User: The target is a putative stabilisation protein from the Rhizobium/Agrobacterium group.

Target sequence: MKLRYTTRALREIDEAISYIGNHSPQGADNVAVRIREALTFLREQPFAGSVTSRKNTRRFFLKPYPYTVYYRVGAGEIIIQRFRHTSRKS

Starting nanobody, numbered sequentially along the chain: QVQLQESGGGLVQAGGSLRLSCTTSGRLSIYDYISWFRQAPGEEREFVGAISLSSGSTDYADSVKGRFTISRDNAKNTFYLQMNSLKTEDTAVYYCAALLVDDRRDASDYNYWGQGTQVTVSS

Predicted starting complex, target first:
Amino acid sequence: MKLRYTTRALREIDEAISYIGNHSPQGADNVAVRIREALTFLREQPFAGSVTSRKNTRRFFLKPYPYTVYYRVGAGEIIIQRFRHTSRKS
Amino acid sequence: QVQLQESGGGLVQAGGSLRLSCTTSGRLSIYDYISWFRQAPGEEREFVGAISLSSGSTDYADSVKGRFTISRDNAKNTFYLQMNSLKTEDTAVYYCAALLVDDRRDASDYNYWGQGTQVTVSS
């Protein structure tokens, strides 16, 4: 499976890491490791995330951190669509 | 978002040496690798080498192994490609790039690229 990212998802990941890094450089590094682990896991287990109300859209909670990865599974690829703080509404 | 800028390209005689720099801005902790690719006219981007941001381990294409070395200056967030024993077939635009996850040798997996720097090796 190939990982693909929307422009919005890439920007949201960057914003989250930058925000955390301004408060805690070590915290940003720890979250970055967890994000990479999650992306690797989803590539190997594309259906591990919970289904959502939107068809073909799944969500994966970035425990222990308050972030959620939204993605869909396409033909031979996973498209990372959003990266949001779990308590935030769109 | 990480920004990458290559510098240090130029004209060099075959058998000579050149050091390229990749200056990064932004936080690197989200990326697995910083890598070098090159592209000759009419060709696809070719993997040159990669350095792991977590371990510092390096990986090189067979065509450059033993001649090229990647290193990192952590204090300056700068990555170097030391090119020795240059050959005319090394002539290309050289790019640095950042990888989140996936195949470090596959250019299509990279989302962040520098502008490139021209290296020309004359016989």

Every structure and binding effect discussed here is computed, not measured.

Does combining L28T, I30V, L53W and V101A make the binder stick better to the target?

Reply: No, predicted binding stays roughly where it was, so the starting design remains the current lead. In CDR1, V30 keeps target A32, I35 and R36 but trades I13 for I17, while position 28 stays out of contact. W53 in CDR2 just grazes target D29. In CDR3, A101 gives up valine's close fit against target L3, R36, L39 and T40. Binder Y31 and Y112 gain hydrogen bonds to target D14, so gains and losses may cancel.

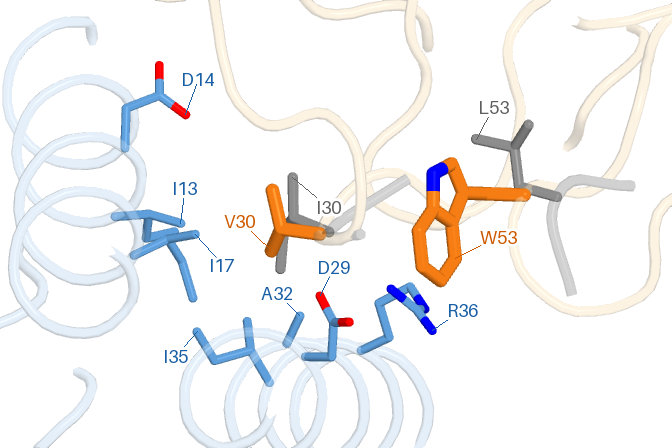
I30V and L53W are shown with target I17, D29, A32 and I35, with old side chains gray, new ones orange and target residues blue. Dashes in these pictures mark polar contacts in a single prediction; some don't hold up in repeat predictions, and the text doesn't count them.

User: Would V101F be a step backward?

Reply: Yes, predicted binding worsens sharply. Valine sits against target L3, R36, L39 and T40, whereas the phenylalanine mutant has no reliable pose. The ring may be awkward to fit there.

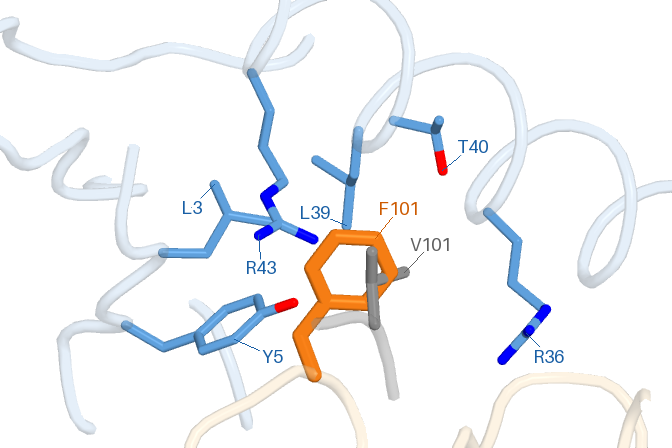
V101F is shown with target L3, R36, L39 and T40.

User: Would V101S be preferred over the current lead?

Reply: No, the lead is predicted to bind far better. This mutant cannot be placed confidently either. Small, polar serine is probably a poor substitute for valine beside the target's greasy L3 and L39.

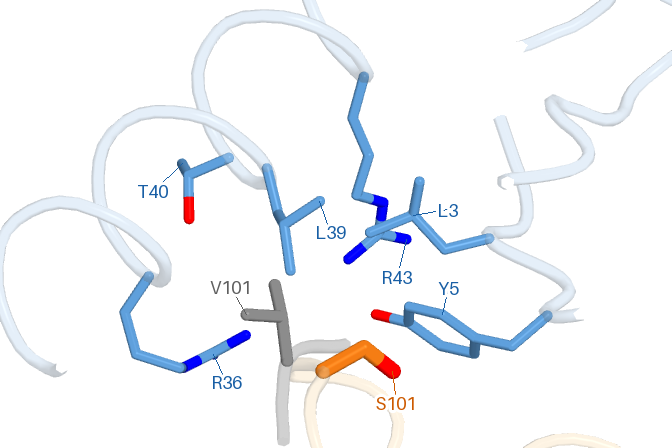
V101S is shown among target L3, R36, L39 and T40.

User: Does N111V tighten binding?

Reply: Yes, it improves predicted binding and becomes the current lead. In CDR3, asparagine only brushes target Y5 and L10, while valine settles against both, plausibly because a nonpolar side chain suits them. Binder Y31 and S108 also gain hydrogen bonds to target D14 and K2, respectively, although binder Q1 loses target D14 and V101 loses L3.

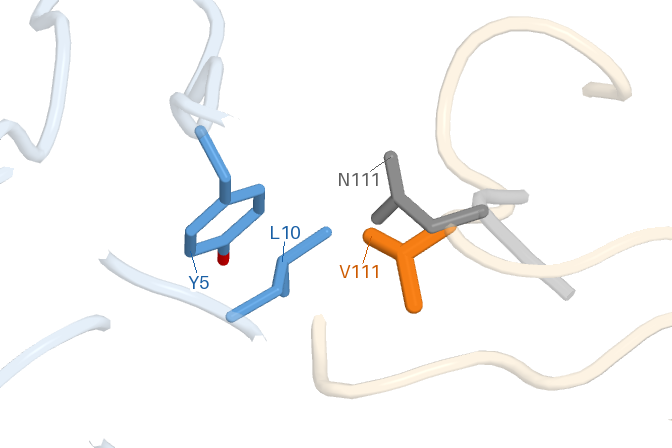
N111V is shown beside target Y5 and L10.

User: Would D102G set the binder back?

Reply: No, it is a predicted step forward and is carried into the current lead. Aspartate in CDR3 lies against target R43 and forms a salt bridge with it. Glycine hardly reaches R43, but binder V101 regains target L3. A more flexible loop may seat V101 better, outweighing the lost charge pair.

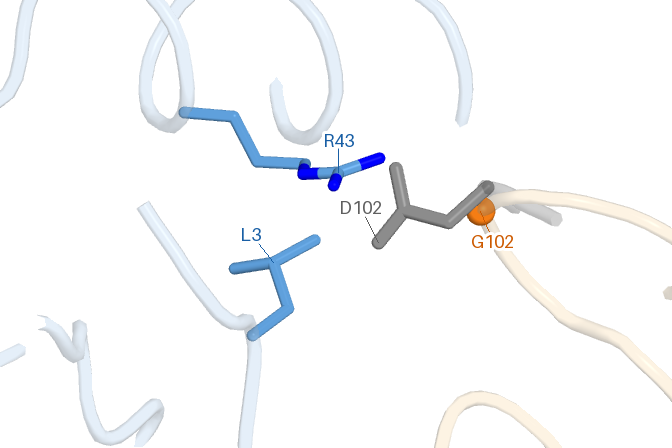
D102G is shown with target L3 and R43.

User: Is the L28I mutant preferable to the current lead?

Reply: No, neither is predicted to bind better, so the lead stays. Neither side chain makes lasting contact with the target, and a new hydrogen bond from binder S29 to target D29 brings no evident benefit.

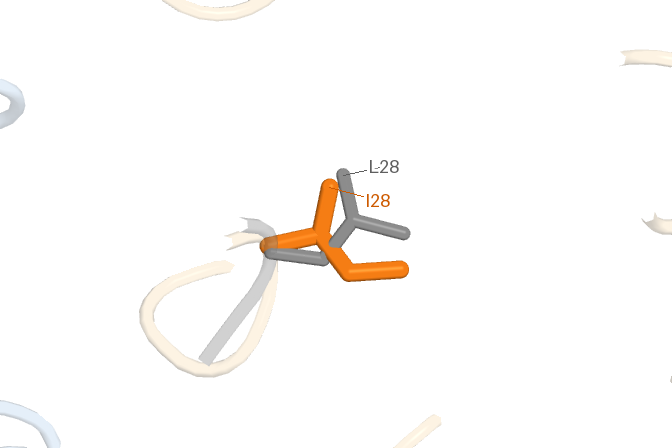
L28I is shown with no target residue near enough to draw.

User: Does D109S help the binder hold on?

Reply: No, it makes predicted binding much worse. Aspartate in CDR3 forms a salt bridge with target K2, while serine makes no stable contact. Binder D106 loses its bridge to K2 too, suggesting that the charge at 109 helps anchor this stretch of loop.

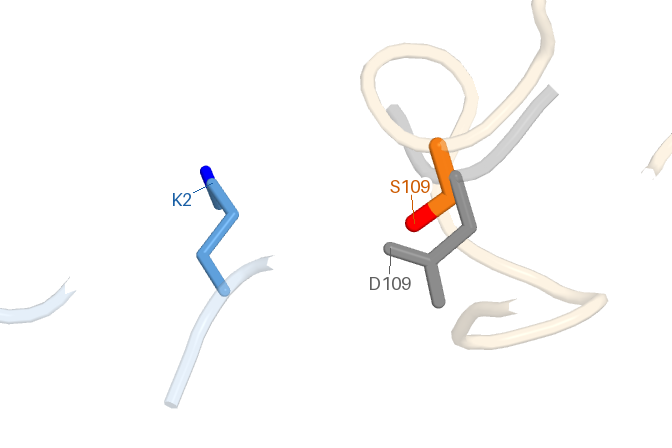
D109S is shown with target K2.

User: Would V111L be a step backward?

Reply: Yes, modelled binding worsens. Leucine keeps target Y5 but loses L10. Binder Y112 also leaves L10, and both it and Y31 lose their hydrogen bonds to target D14. The longer side chain may displace its neighbours, so being nonpolar appears insufficient.

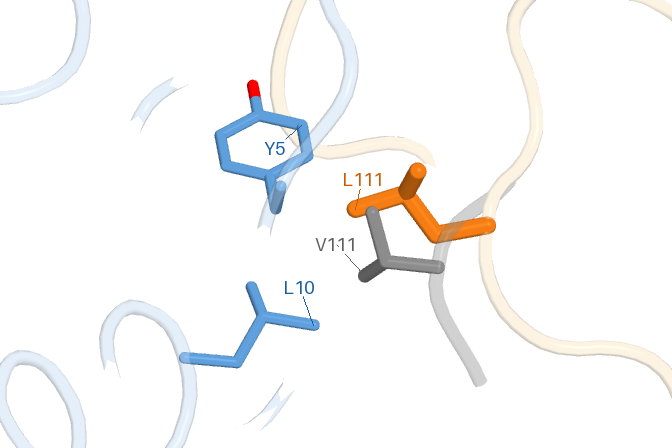
V111L is shown beside target Y5 and L10.

User: Would Y31Q engage the target better than the current lead?

Reply: No, the lead is expected to bind better. Tyrosine in CDR1 hydrogen bonds to target D14, whereas glutamine merely skims target R36. The pose shifts, and binder R27 and I30 lose target I17 and I13, respectively. New contacts, including a salt bridge from binder D32 to target R36, apparently fail to compensate. Glutamine may lack the reach for D14.

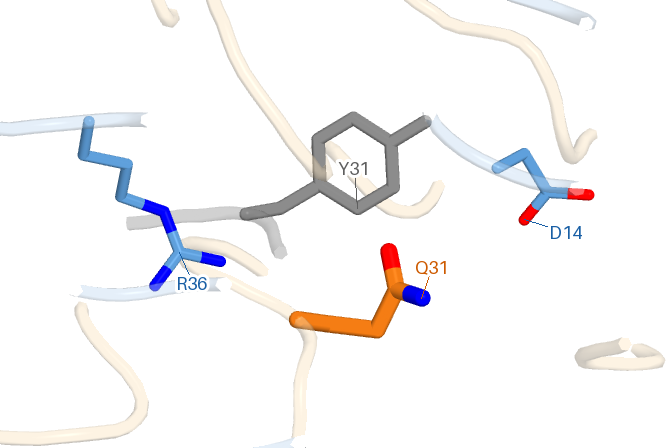
Y31Q is shown with target D14 and R36.

User: Do R27L, V101W, G102Q and D109Q together make the binder stick better?

Reply: No, predicted binding is much worse, and no dependable pose emerges. In the lead, R27 rests on target I17 and G21, V101 fills the patch around target L39, G102 grazes target R43, and D109 pairs with target K2. Bulk at 101 and lost charge at 109 are plausible causes, but this mutant cannot separate them from the rest.

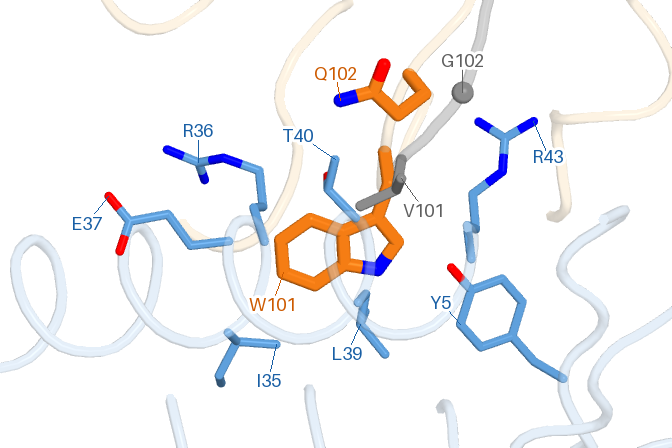
V101W and G102Q are laid onto the lead's pose near target R36, L39, T40 and R43.

User: Would G102E be a setback?

Reply: Yes, computed binding worsens. Where glycine scarcely meets target R43, glutamate lies against it and restores the salt bridge. However, binder V101 loses target L3, and binder I30 loses target I17. Both acidic residues trail glycine, suggesting that engaging R43 costs better packing elsewhere.

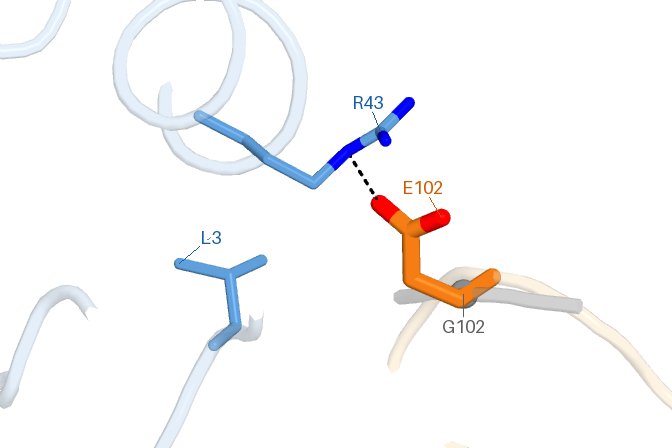
G102E is shown with target L3 and R43.

User: Would a mutant with Y31D, D32T, G102N and V111N be preferred?

Reply: No, the current lead is predicted to bind far better. The mutations replace residues that meet target D14, R36, R43 and the Y5 and L10 pair, respectively, and the mutant has no trustworthy pose. Binder D31 might repel target D14, but no single mutation can be blamed.

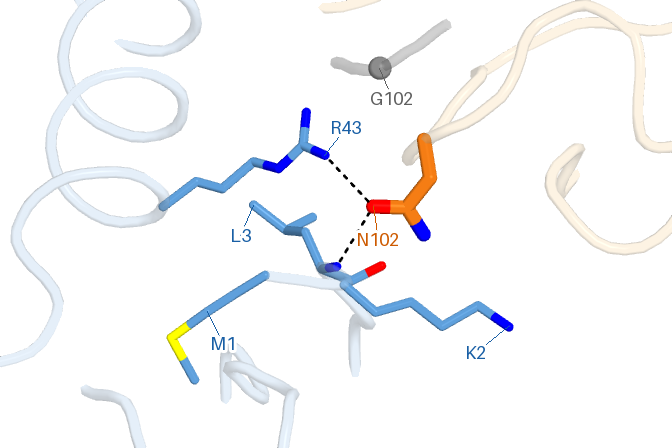
G102N is shown with target M1, K2, L3 and R43.

User: Does V101Y strengthen binding?

Reply: No, it weakens predicted binding. Tyrosine keeps target L3, L39 and T40 but exchanges R36 for R43, while binder I30 loses target I13 and I17. A ring can apparently lodge here, though perhaps at the expense of CDR1's fit.

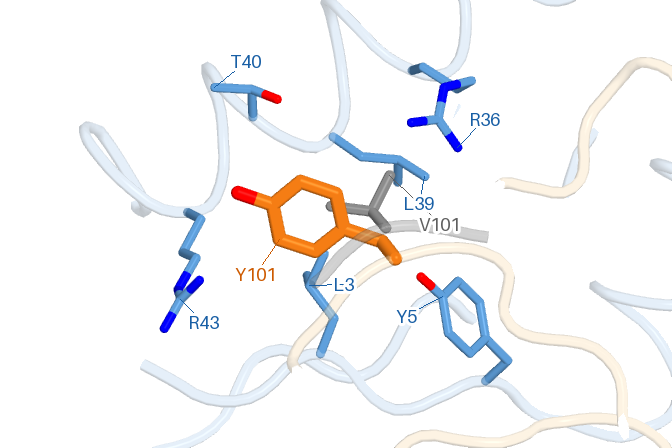
V101Y is shown among target L3, R36, L39, T40 and R43.

User: Would R27P be a step backward?

Reply: No, the prediction is more like standing still, and the current lead keeps R27. Arginine lies along target I17 and G21, while proline rests on target D14. One modest contact seems to replace another.

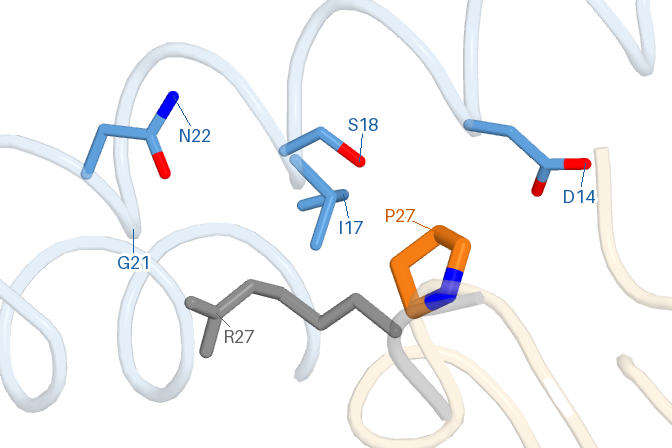
R27P is shown near target D14, I17 and G21.

User: Is V101A alone preferable to the current lead?

Reply: No, the lead's predicted binding is far better. Of target L3, R36, L39 and T40, alanine retains only L39. Binder S108 and D109 also lose target K2, and binder Y31 loses target D14. Alanine probably underfills the site. It is tolerated in the earlier combination with L28T, I30V and L53W, so its cost appears to depend on the surrounding sequence.

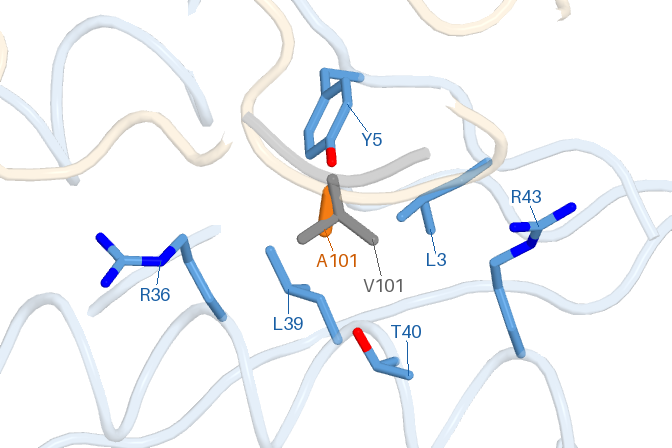
V101A is shown with target L3, R36, L39 and T40.

User: Does combining I30V, S52K, V111N and Y112H make the binder stick better?

Reply: Yes, predicted binding improves, and all four mutations enter the current lead. V30 keeps isoleucine's contacts with target I13, I17, A32 and I35, plus the backbone hydrogen bond to R36. Position 52 stays out of contact. N111 now fits against target Y5 and L10 as valine does, and H112 keeps the hydrogen bond to target D14 but loses L10. Binder V2 and Y31 gain packing against D14, while binder D106 loses its bridge to target K2. This mutant alone cannot show which mutation helps.

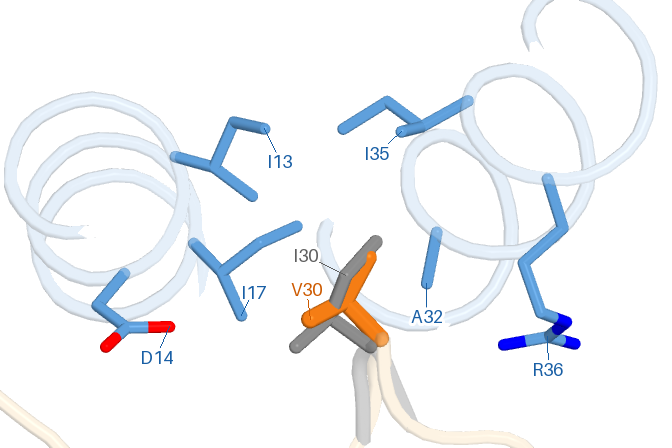
I30V is shown among target I13, I17, A32, I35 and R36.

User: Would V30I set the binder back?

Reply: Yes, predicted binding worsens greatly, which shows that valine matters in this background. Both residues touch the same target residues, so the local contacts do not explain it. Further away, binder Q1 loses target R11 and binder V2 loses target D14, although binder R27 and V101 gain contacts. The extra carbon may nudge the binder enough to loosen its N-terminus.

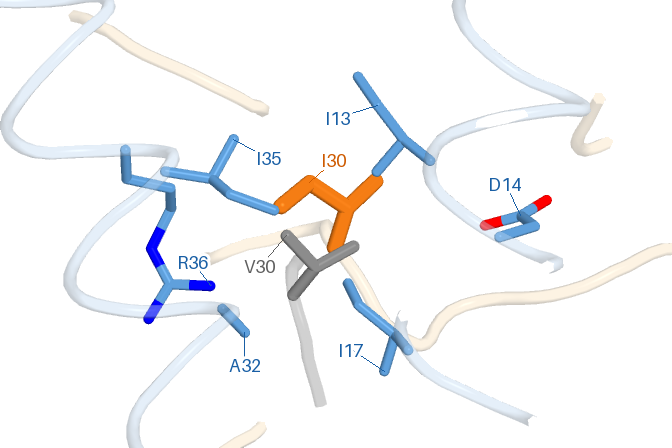
V30I is shown among target I13, I17, A32, I35 and R36.

User: Which design ranks highest overall?

Reply: The one carrying I30V, S52K, D102G and Y112H, with position 111 back at its starting asparagine. It is predicted to bind far better than the start, and its interface is modelled with confidence.

Final sequence: QVQLQESGGGLVQAGGSLRLSCTTSGRLSVYDYISWFRQAPGEEREFVGAIKLSSGSTDYADSVKGRFTISRDNAKNTFYLQMNSLKTEDTAVYYCAALLVGDRRDASDYNHWGQGTQVTVSS

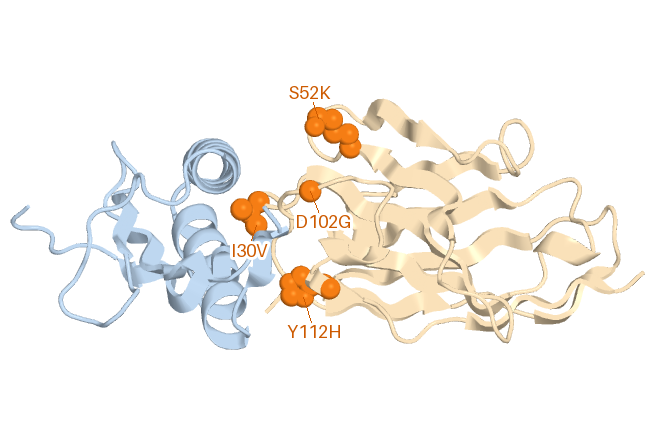
The whole final complex is shown with the target pale blue, the binder pale orange and side chains that differ from the start as orange spheres.

User: What does this target want from a binder?

Reply: The predictions favor compact nonpolar side chains at two sites: binder V30 against target I13, I17, A32 and I35, and binder V101 against target L3, R36 and L39. Next to V101, they prefer glycine at 102 to an acid that pairs with target R43.

They also favor an acidic residue at binder 109 for target K2, and hydrogen bonds to target D14 from binder Y31 and a histidine or tyrosine at 112. Binder position 111 should fit against both target Y5 and L10, as valine does and asparagine can in the final background. Positions 27 and 28 tolerate the single mutations tried.

The changes to avoid, by these predictions, are aromatic or undersized residues at 101, leucine at 111, glutamine at 31, loss of the charge at 109, and isoleucine at 30 in the final design.